# Shaping a minibinder against a bacterial Sel1 repeat protein

A tyrosine stood out on one helix of the target, a bacterial Sel1 repeat family protein. It offered a ring to pack against and a hydroxyl for hydrogen bonding, with two arginines a turn away. All structures and binding effects described here were computed predictions rather than laboratory measurements.

Target sequence: MLSEGMTLDAFLESLSASEPPALPPPLRALWFDAKGDWNAAHKCVDDKADPESMWVHAYLHRREGDLSNAAYWYRRAQREPYKGALEDEWREIAGALLSQAAP

Starting minibinder, 84 residues: NPPPGSFPHRLALLRRDYRRAARAAGDDPEARARAEKLRRKIRSLGDIQRYMERQGLPFEEEDFAELEKGEQLLRELMDYLEAQ

Structure prediction before any mutation:
């Protein structure tokens, strides 16, 4: 089943499983990132053109410390580089994406 | 083969030269750290190439600026190796 209607709490609870639920690429990337699998997270979004996937892509490069490449993908996503803690950005992206999927 | 001077051609050369330099780094921790930084940059450049090609978009000045950063990292690694 798709992630439409999933709450942030349900998304966070899904992290206890060994496999992700059915998620669109940007949410699936955040799932893998939270599990500590940066390469799997990056693969979900490394060639996507939607602004949400590019935002996650930028975040992943900020997380690994490649700020130049993070800035590139923030610009493609039409966003300013995030200045806050990485965990805060993760939650902000997840919350925004899950809100967009609400009925 | 992509035309000389194009983004795909220069990235292919960068990958080839990276592989040679990474082998030459051996067990030297500084050379290995430089090679790892270059490897990550090459991955990022591959992302740019895939995105631009899948969208059918021409490479822009900012794409080439990122490529130049990778080429500079290679020069720095090669300079370090030569000095050893």
């Amino acid at each position: 089943m798709l992630s439409e209607g999933m709450t942030l709490d349900a998304f966070l609870e899904s992290l206890s499983a060994s496999e992700p639920p059915a998620l669109p690429p940007p949410l699936r990337a955040l799932w893998f990132d939270a599990k500590g699998d940066w390469n799997a997270a990056h693969k979900c979004v490394d060639d996507k053109a939607d602004p949400e996937s590019m935002w996650v892509h930028a975040y992943l490069h900020r997380r690994e410390g490649d700020l130049s490449n993070a800035a590139y993908w923030y610009r493609r996503a039409q966003r300013e580089p995030y200045k806050g803690a990485l965990e805060d950005e993760w939650r902000e992206i997840a919350g925004a994406l899950l809100s967009q999927a609400a009925p | 083969n992509p035309p000389p001077g194009s983004f795909p051609h220069r990235l292919a050369l960068l990958r080839r030269d990276y592989r040679r330099a990474a082998r030459a780094a051996g067990d030297d921790p500084e050379a290995r750290a430089r090679a790892e930084k270059l490897r990550r940059k090459i991955r990022s450049l591959g992302d740019i190439q895939r995105y631009m090609e899948r969208q059918g978009l021409p490479f822009e000045e900012e794409d080439f600026a990122e490529l130049e950063k990778g080429e500079q990292l290679l020069r720095e690694l090669m300079d370090y190796l030569e000095a050893q």

That tyrosine was Y72, and the arginines were R75 and R76. The binder met them mainly with acidic residues on its third helix and the preceding loop, while its second helix reached target W38, H42, D46 and D47. Each mutant was built on the best design so far, called the template.

1. E62D/E76D ranked far worse than the starting design. Binder E62, on the third helix, had rested against target Y72 and formed salt bridges with R75 and R76, whereas binder E76 had no steady partner. Both changes kept the charge and shortened the side chain, yet the mutant could not be placed confidently on the target. The cause was unclear.

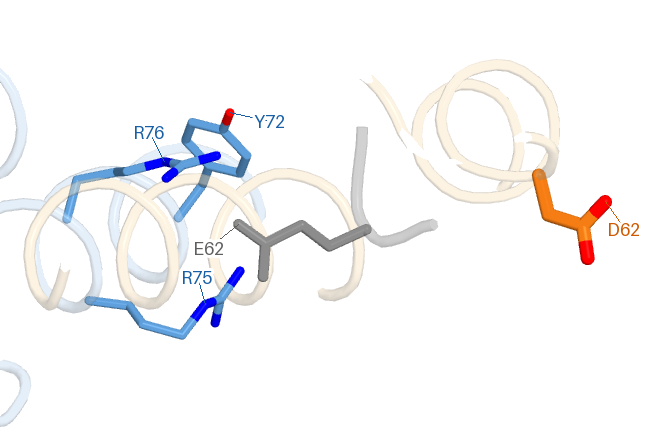
E62D laid onto the template's pose near target Y72, R75 and R76, with the old side chain gray, the new one orange and target residues blue. Dashes in these pictures mark polar contacts in a single prediction; the text follows the consensus of the predictions, so the two can differ.

2. I48V/E60T scored far below the template. Valine trimmed the second-helix side chain that touched target Y72, and threonine removed the loop charge that paired with target R76. No reliable complex emerged, and either loss could have contributed.

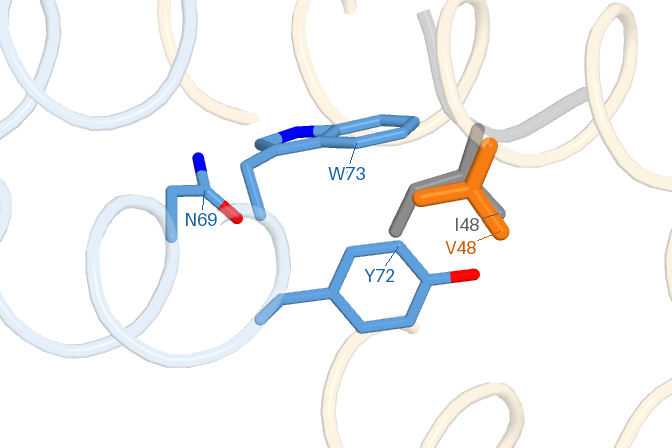
I48V beside target N69, Y72 and W73.

3. E60F/E66L was predicted to be very harmful. Binder E60 had paired with target R76, and E66, on the third helix, had hydrogen-bonded to target S68. Hydrophobic side chains could supply neither interaction, which may explain why the binder's position became uncertain.

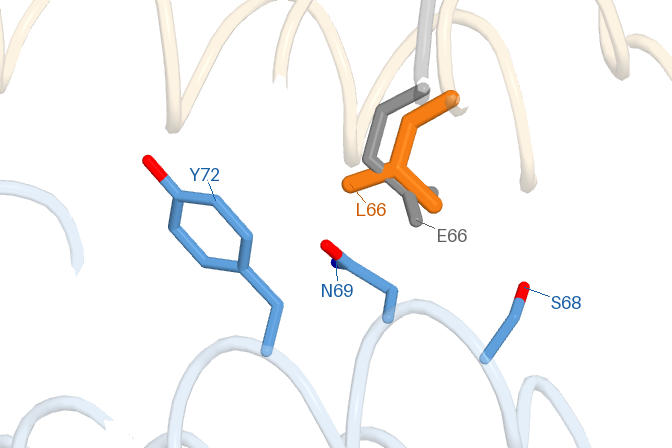
E66L with target S68, N69 and Y72.

4. R43V/I48V/R54E/E68D ranked far worse. On the second helix, R43 had lain against target W38 and H42 and paired with E64, while binder R54 had paired with target D47. The changes removed one positive charge, reversed the other and shortened I48 beside target Y72; binder E68 had no regular contact. A poorer charge match plausibly hurt, but there was no dependable pose to inspect.

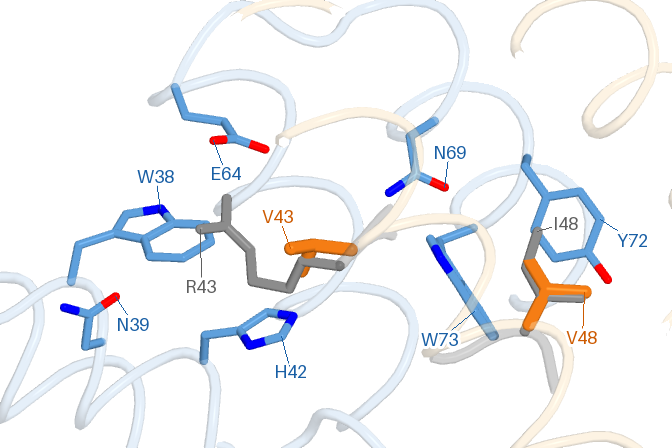
R43V and I48V among target W38, H42, E64 and Y72.

5. S44F/I48V/E60K/D63E scored far below the template. A bulky ring replaced the serine that had hydrogen-bonded to target D66 and N69, and lysine reversed a charge facing target R76. Binder I48 and D63, both against target Y72, also changed length. The modelled placement was unreliable, and no single change could be blamed.

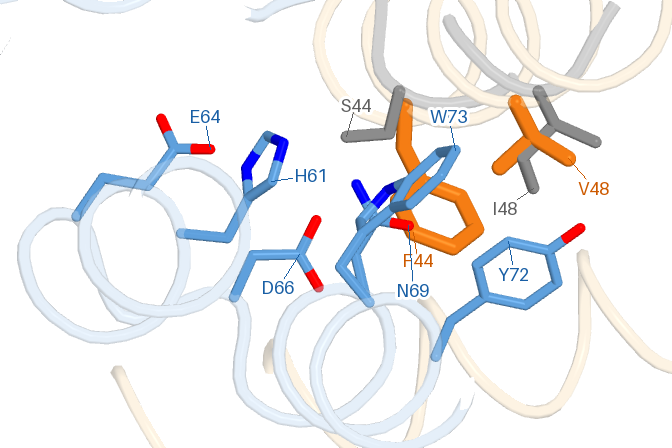
S44F and I48V laid onto the template's pose near target D66, N69, Y72 and W73.

6. E60D/E62M was predicted to be strongly harmful. Both glutamates had formed salt bridges with target R76, and E62 also reached R75. Shortening one and neutralizing the other may have left this basic patch poorly matched, though the complex was too uncertain to show it.

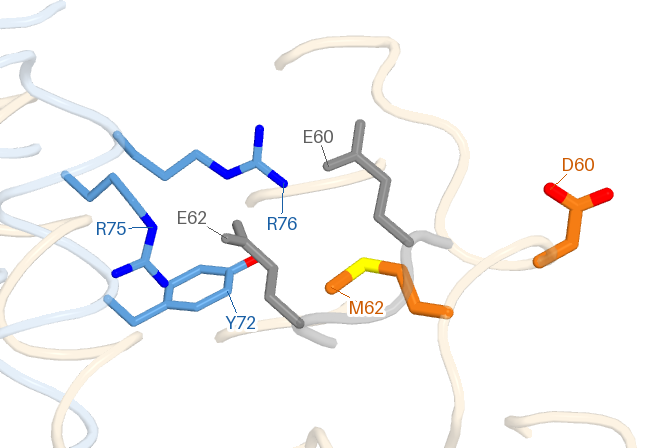
E62M and E60D overlaid on the template's pose beside target Y72, R75 and R76.

7. R19E/S44G/F59Y/E62D ranked far better and became the template. Binder D62 kept the contacts with target Y72, R75 and R76, so aspartate could serve here despite mutant 1. G44 gave up serine's hydrogen bonds and only grazed target N69, while binder E66 and K69 settled against target S68, with E66 also nearing the like-charged target D66. Positions 19, on the first helix, and 59, in the loop, had no steady contact before or after. Glycine perhaps allowed a closer fit, but its effect was not isolated.

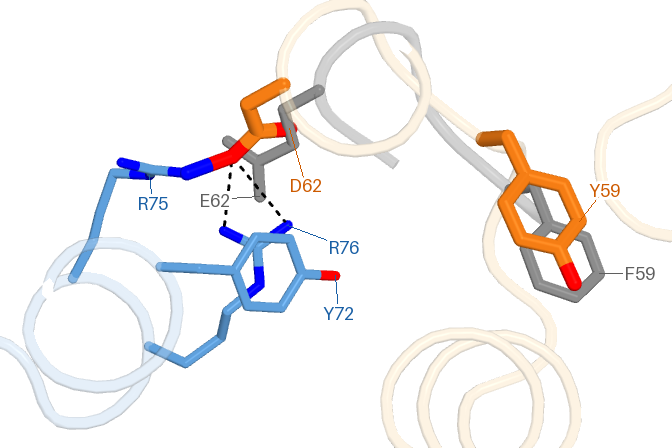
E62D and F59Y with target Y72, R75 and R76.

8. Y51W/K69Q scored far below the new template. On the second helix, tryptophan kept tyrosine's packing against target A49, W73 and R76, adding M54 and a hydrogen bond to the K48 backbone. Binder Q69 hydrogen-bonded to target S68 instead of packing there. However, binder D62 lost target Y72 and R76, suggesting that the local gains came at a cost to the wider fit.

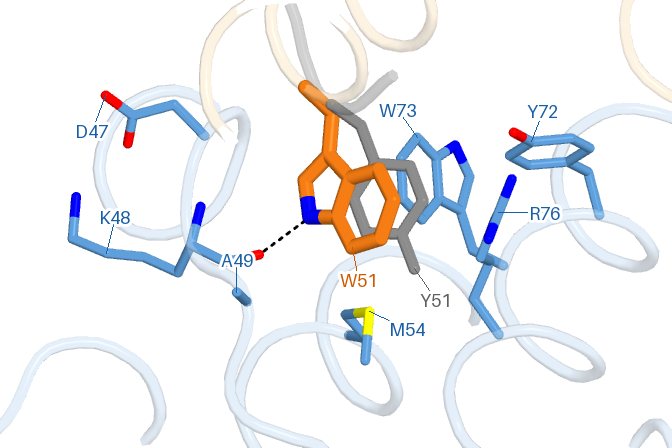
Y51W among target K48, A49, M54, W73 and R76.

9. K41R/D47E/R54E/Q55R, all on the second helix, ranked far worse. Binder E47 added hydrogen bonds to target H61 and W73 alongside those to H42 and H57. Binder R41 kept a salt bridge to target D66 but lost S68, and position 55 remained marginal. The likelier costs were that binder E54 no longer paired with target D47, Y51 left target A49, and D62 lost target Y72 and R76.

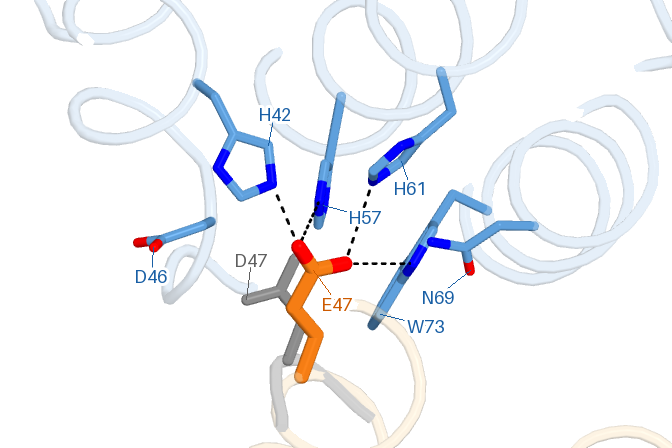
Binder D47E with target H42, D46, H57, H61 and W73.

10. M52K/K69R scored above the template, and both changes were carried forward. Binder R69 leaned on target S68 as lysine had. On the second helix, M52 had only brushed target Y72 and R76, and K52 now put a positive charge near that arginine, hardly an obvious benefit. The gain may have been indirect, since binder Q55 picked up packing with target A49 and E60 a salt bridge with target R76.

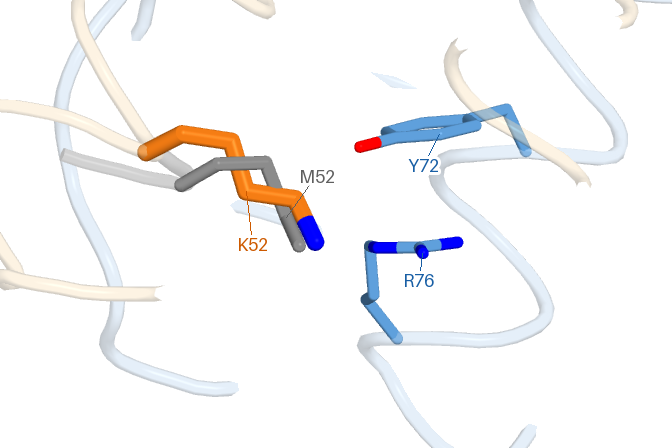
M52K next to target Y72 and R76.

11. E60D/E66R was predicted to be harmful. Binder D60 still paired with target R76. R66 continued to hydrogen-bond to target S68 and reached Y72, but brought positive charge close to R75. That repulsion may have mattered, as may binder K41 losing target D66 and S68, and D62 slipping off target Y72.

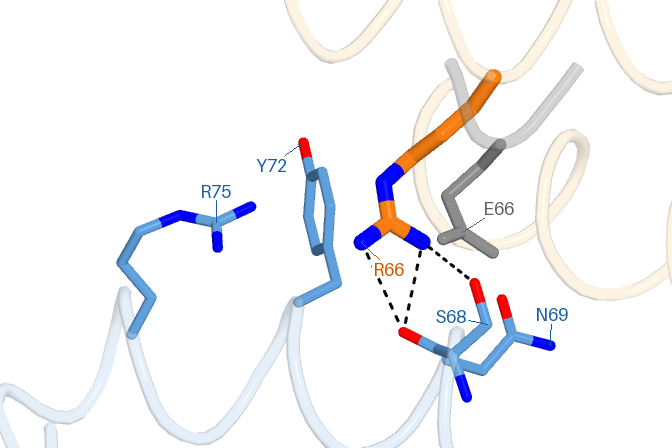
E66R beside target S68, N69, Y72 and R75.

12. R43K/K52L/R54K/D63S ranked far worse. Binder K43 lacked arginine's broad, flat tip, merely skimmed target W38 and H42, and lost the bridge to E64. S63 gave up aspartate's hold on target Y72 and R76, and binder E60 also lost R76. K54 kept the bridge to target D47 without the packing, and L52 made little contact. Together these losses probably outweighed new packing between binder Y51 and target M54.

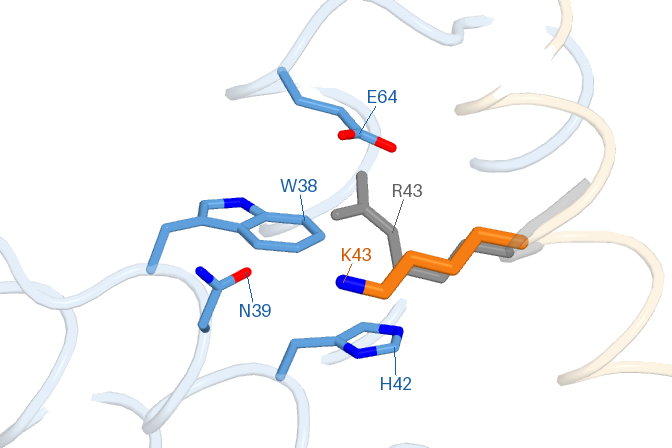
R43K with target W38, N39, H42 and E64.

13. K52W/Q55F scored far below the template. Binder W52 hydrogen-bonded to target Y72 and lay against R76, removing a like-charge pairing. F55 retained the packing with target A49, and binder R40 gained a hydrogen bond to the backbone of target E64. These favorable-looking contacts did not explain the result.

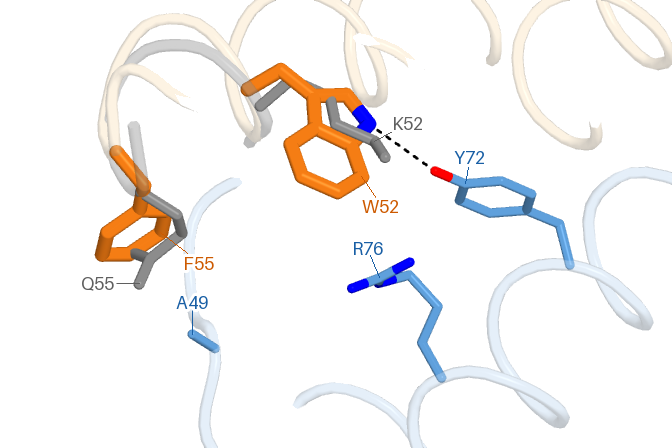
K52W and Q55F near target A49, Y72 and R76.

14. D47L/I48W/R54M/E60K was predicted to be very harmful. Leucine could not replace binder D47's hydrogen bonds to target H42 and H57, and tryptophan added bulk beside target Y72. The other two changes removed salt-bridge partners for target D47 and R76. Any of these might account for the lack of a trustworthy pose.

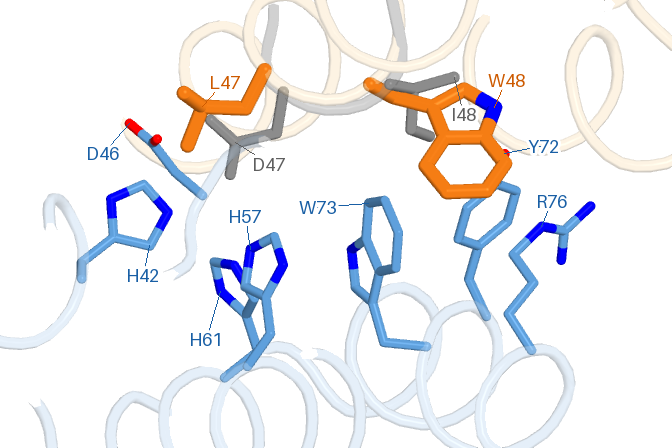
Binder D47L and I48W laid onto the template's pose near target H42, H57, Y72 and W73.

15. I48V/R54E ranked worse. Valine still packed against target Y72, but glutamate scarcely reached target D47, where arginine had supplied both packing and a salt bridge. The charge reversal seemed the likelier cause, although neither change was tested alone.

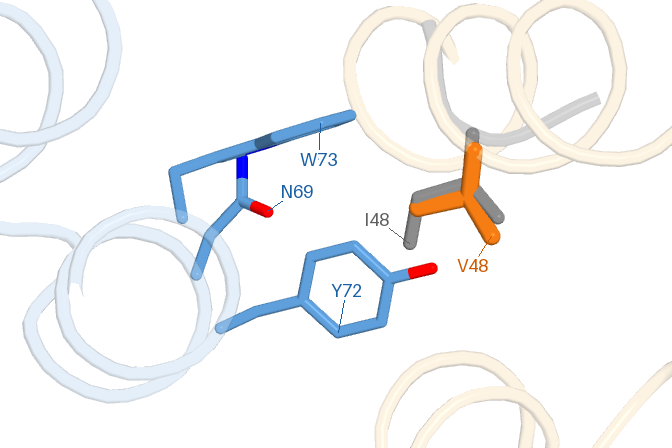
I48V with target N69, Y72 and W73.

16. H9E/R34M was predicted to be harmless, scoring about level with the template, and was not kept. These positions, on the binder's first and second helices, made no lasting target contact before or after, consistent with the neutral result.

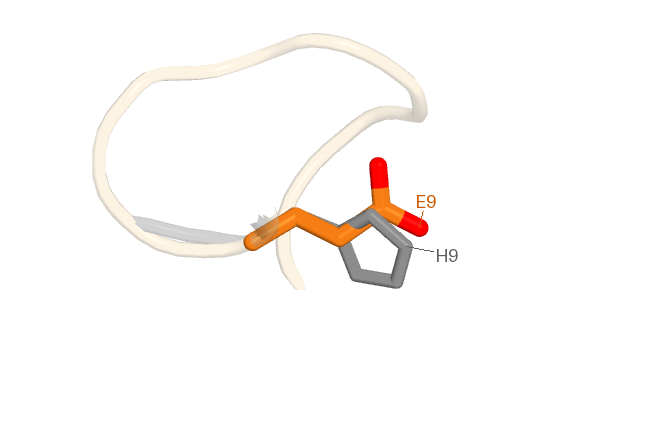
H9E, with no target residue close enough to be drawn.

The best design overall was mutant 10, carrying R19E/S44G/M52K/F59Y/E62D/K69R. It ranked far better than the start and had a confidently predicted interface.

Final sequence: NPPPGSFPHRLALLRRDYERAARAAGDDPEARARAEKLRRKIRGLGDIQRYKERQGLPYEEDDFAELERGEQLLRELMDYLEAQ

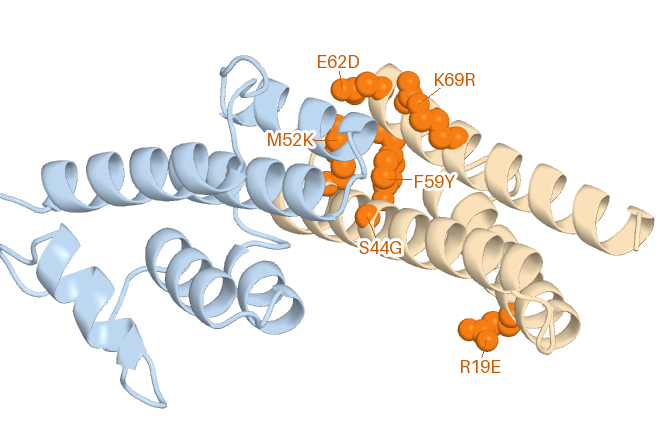
The final complex, with the target pale blue, the binder pale orange and side chains that differ from the start as orange spheres.

The predictions favored matching the target's charges patch by patch, although changes always came in groups, so individual preferences remained inferences. On the binder's second helix, that meant basic K41, R43, R50 and R54 facing target D66, E64, D46 and D47, respectively, with arginine adding packing at 43 and 54. Between them, binder D47 supplied a short acid for target H42 and H57, I48 a branched hydrophobe for target Y72, and Y51 an aromatic ring for target A49, W73 and R76. The best design also had tiny glycine at 44.

On the loop and third helix, the predictions favored acids at 60, 62 and 63 around target Y72, R75 and R76, with long polar E66 and R69 against target S68. They disfavored combinations that neutralized or reversed those acids, replaced binder R43 or R54, or put larger aromatic side chains at 44, 48, 51, 52 or 55, even when new contacts appeared.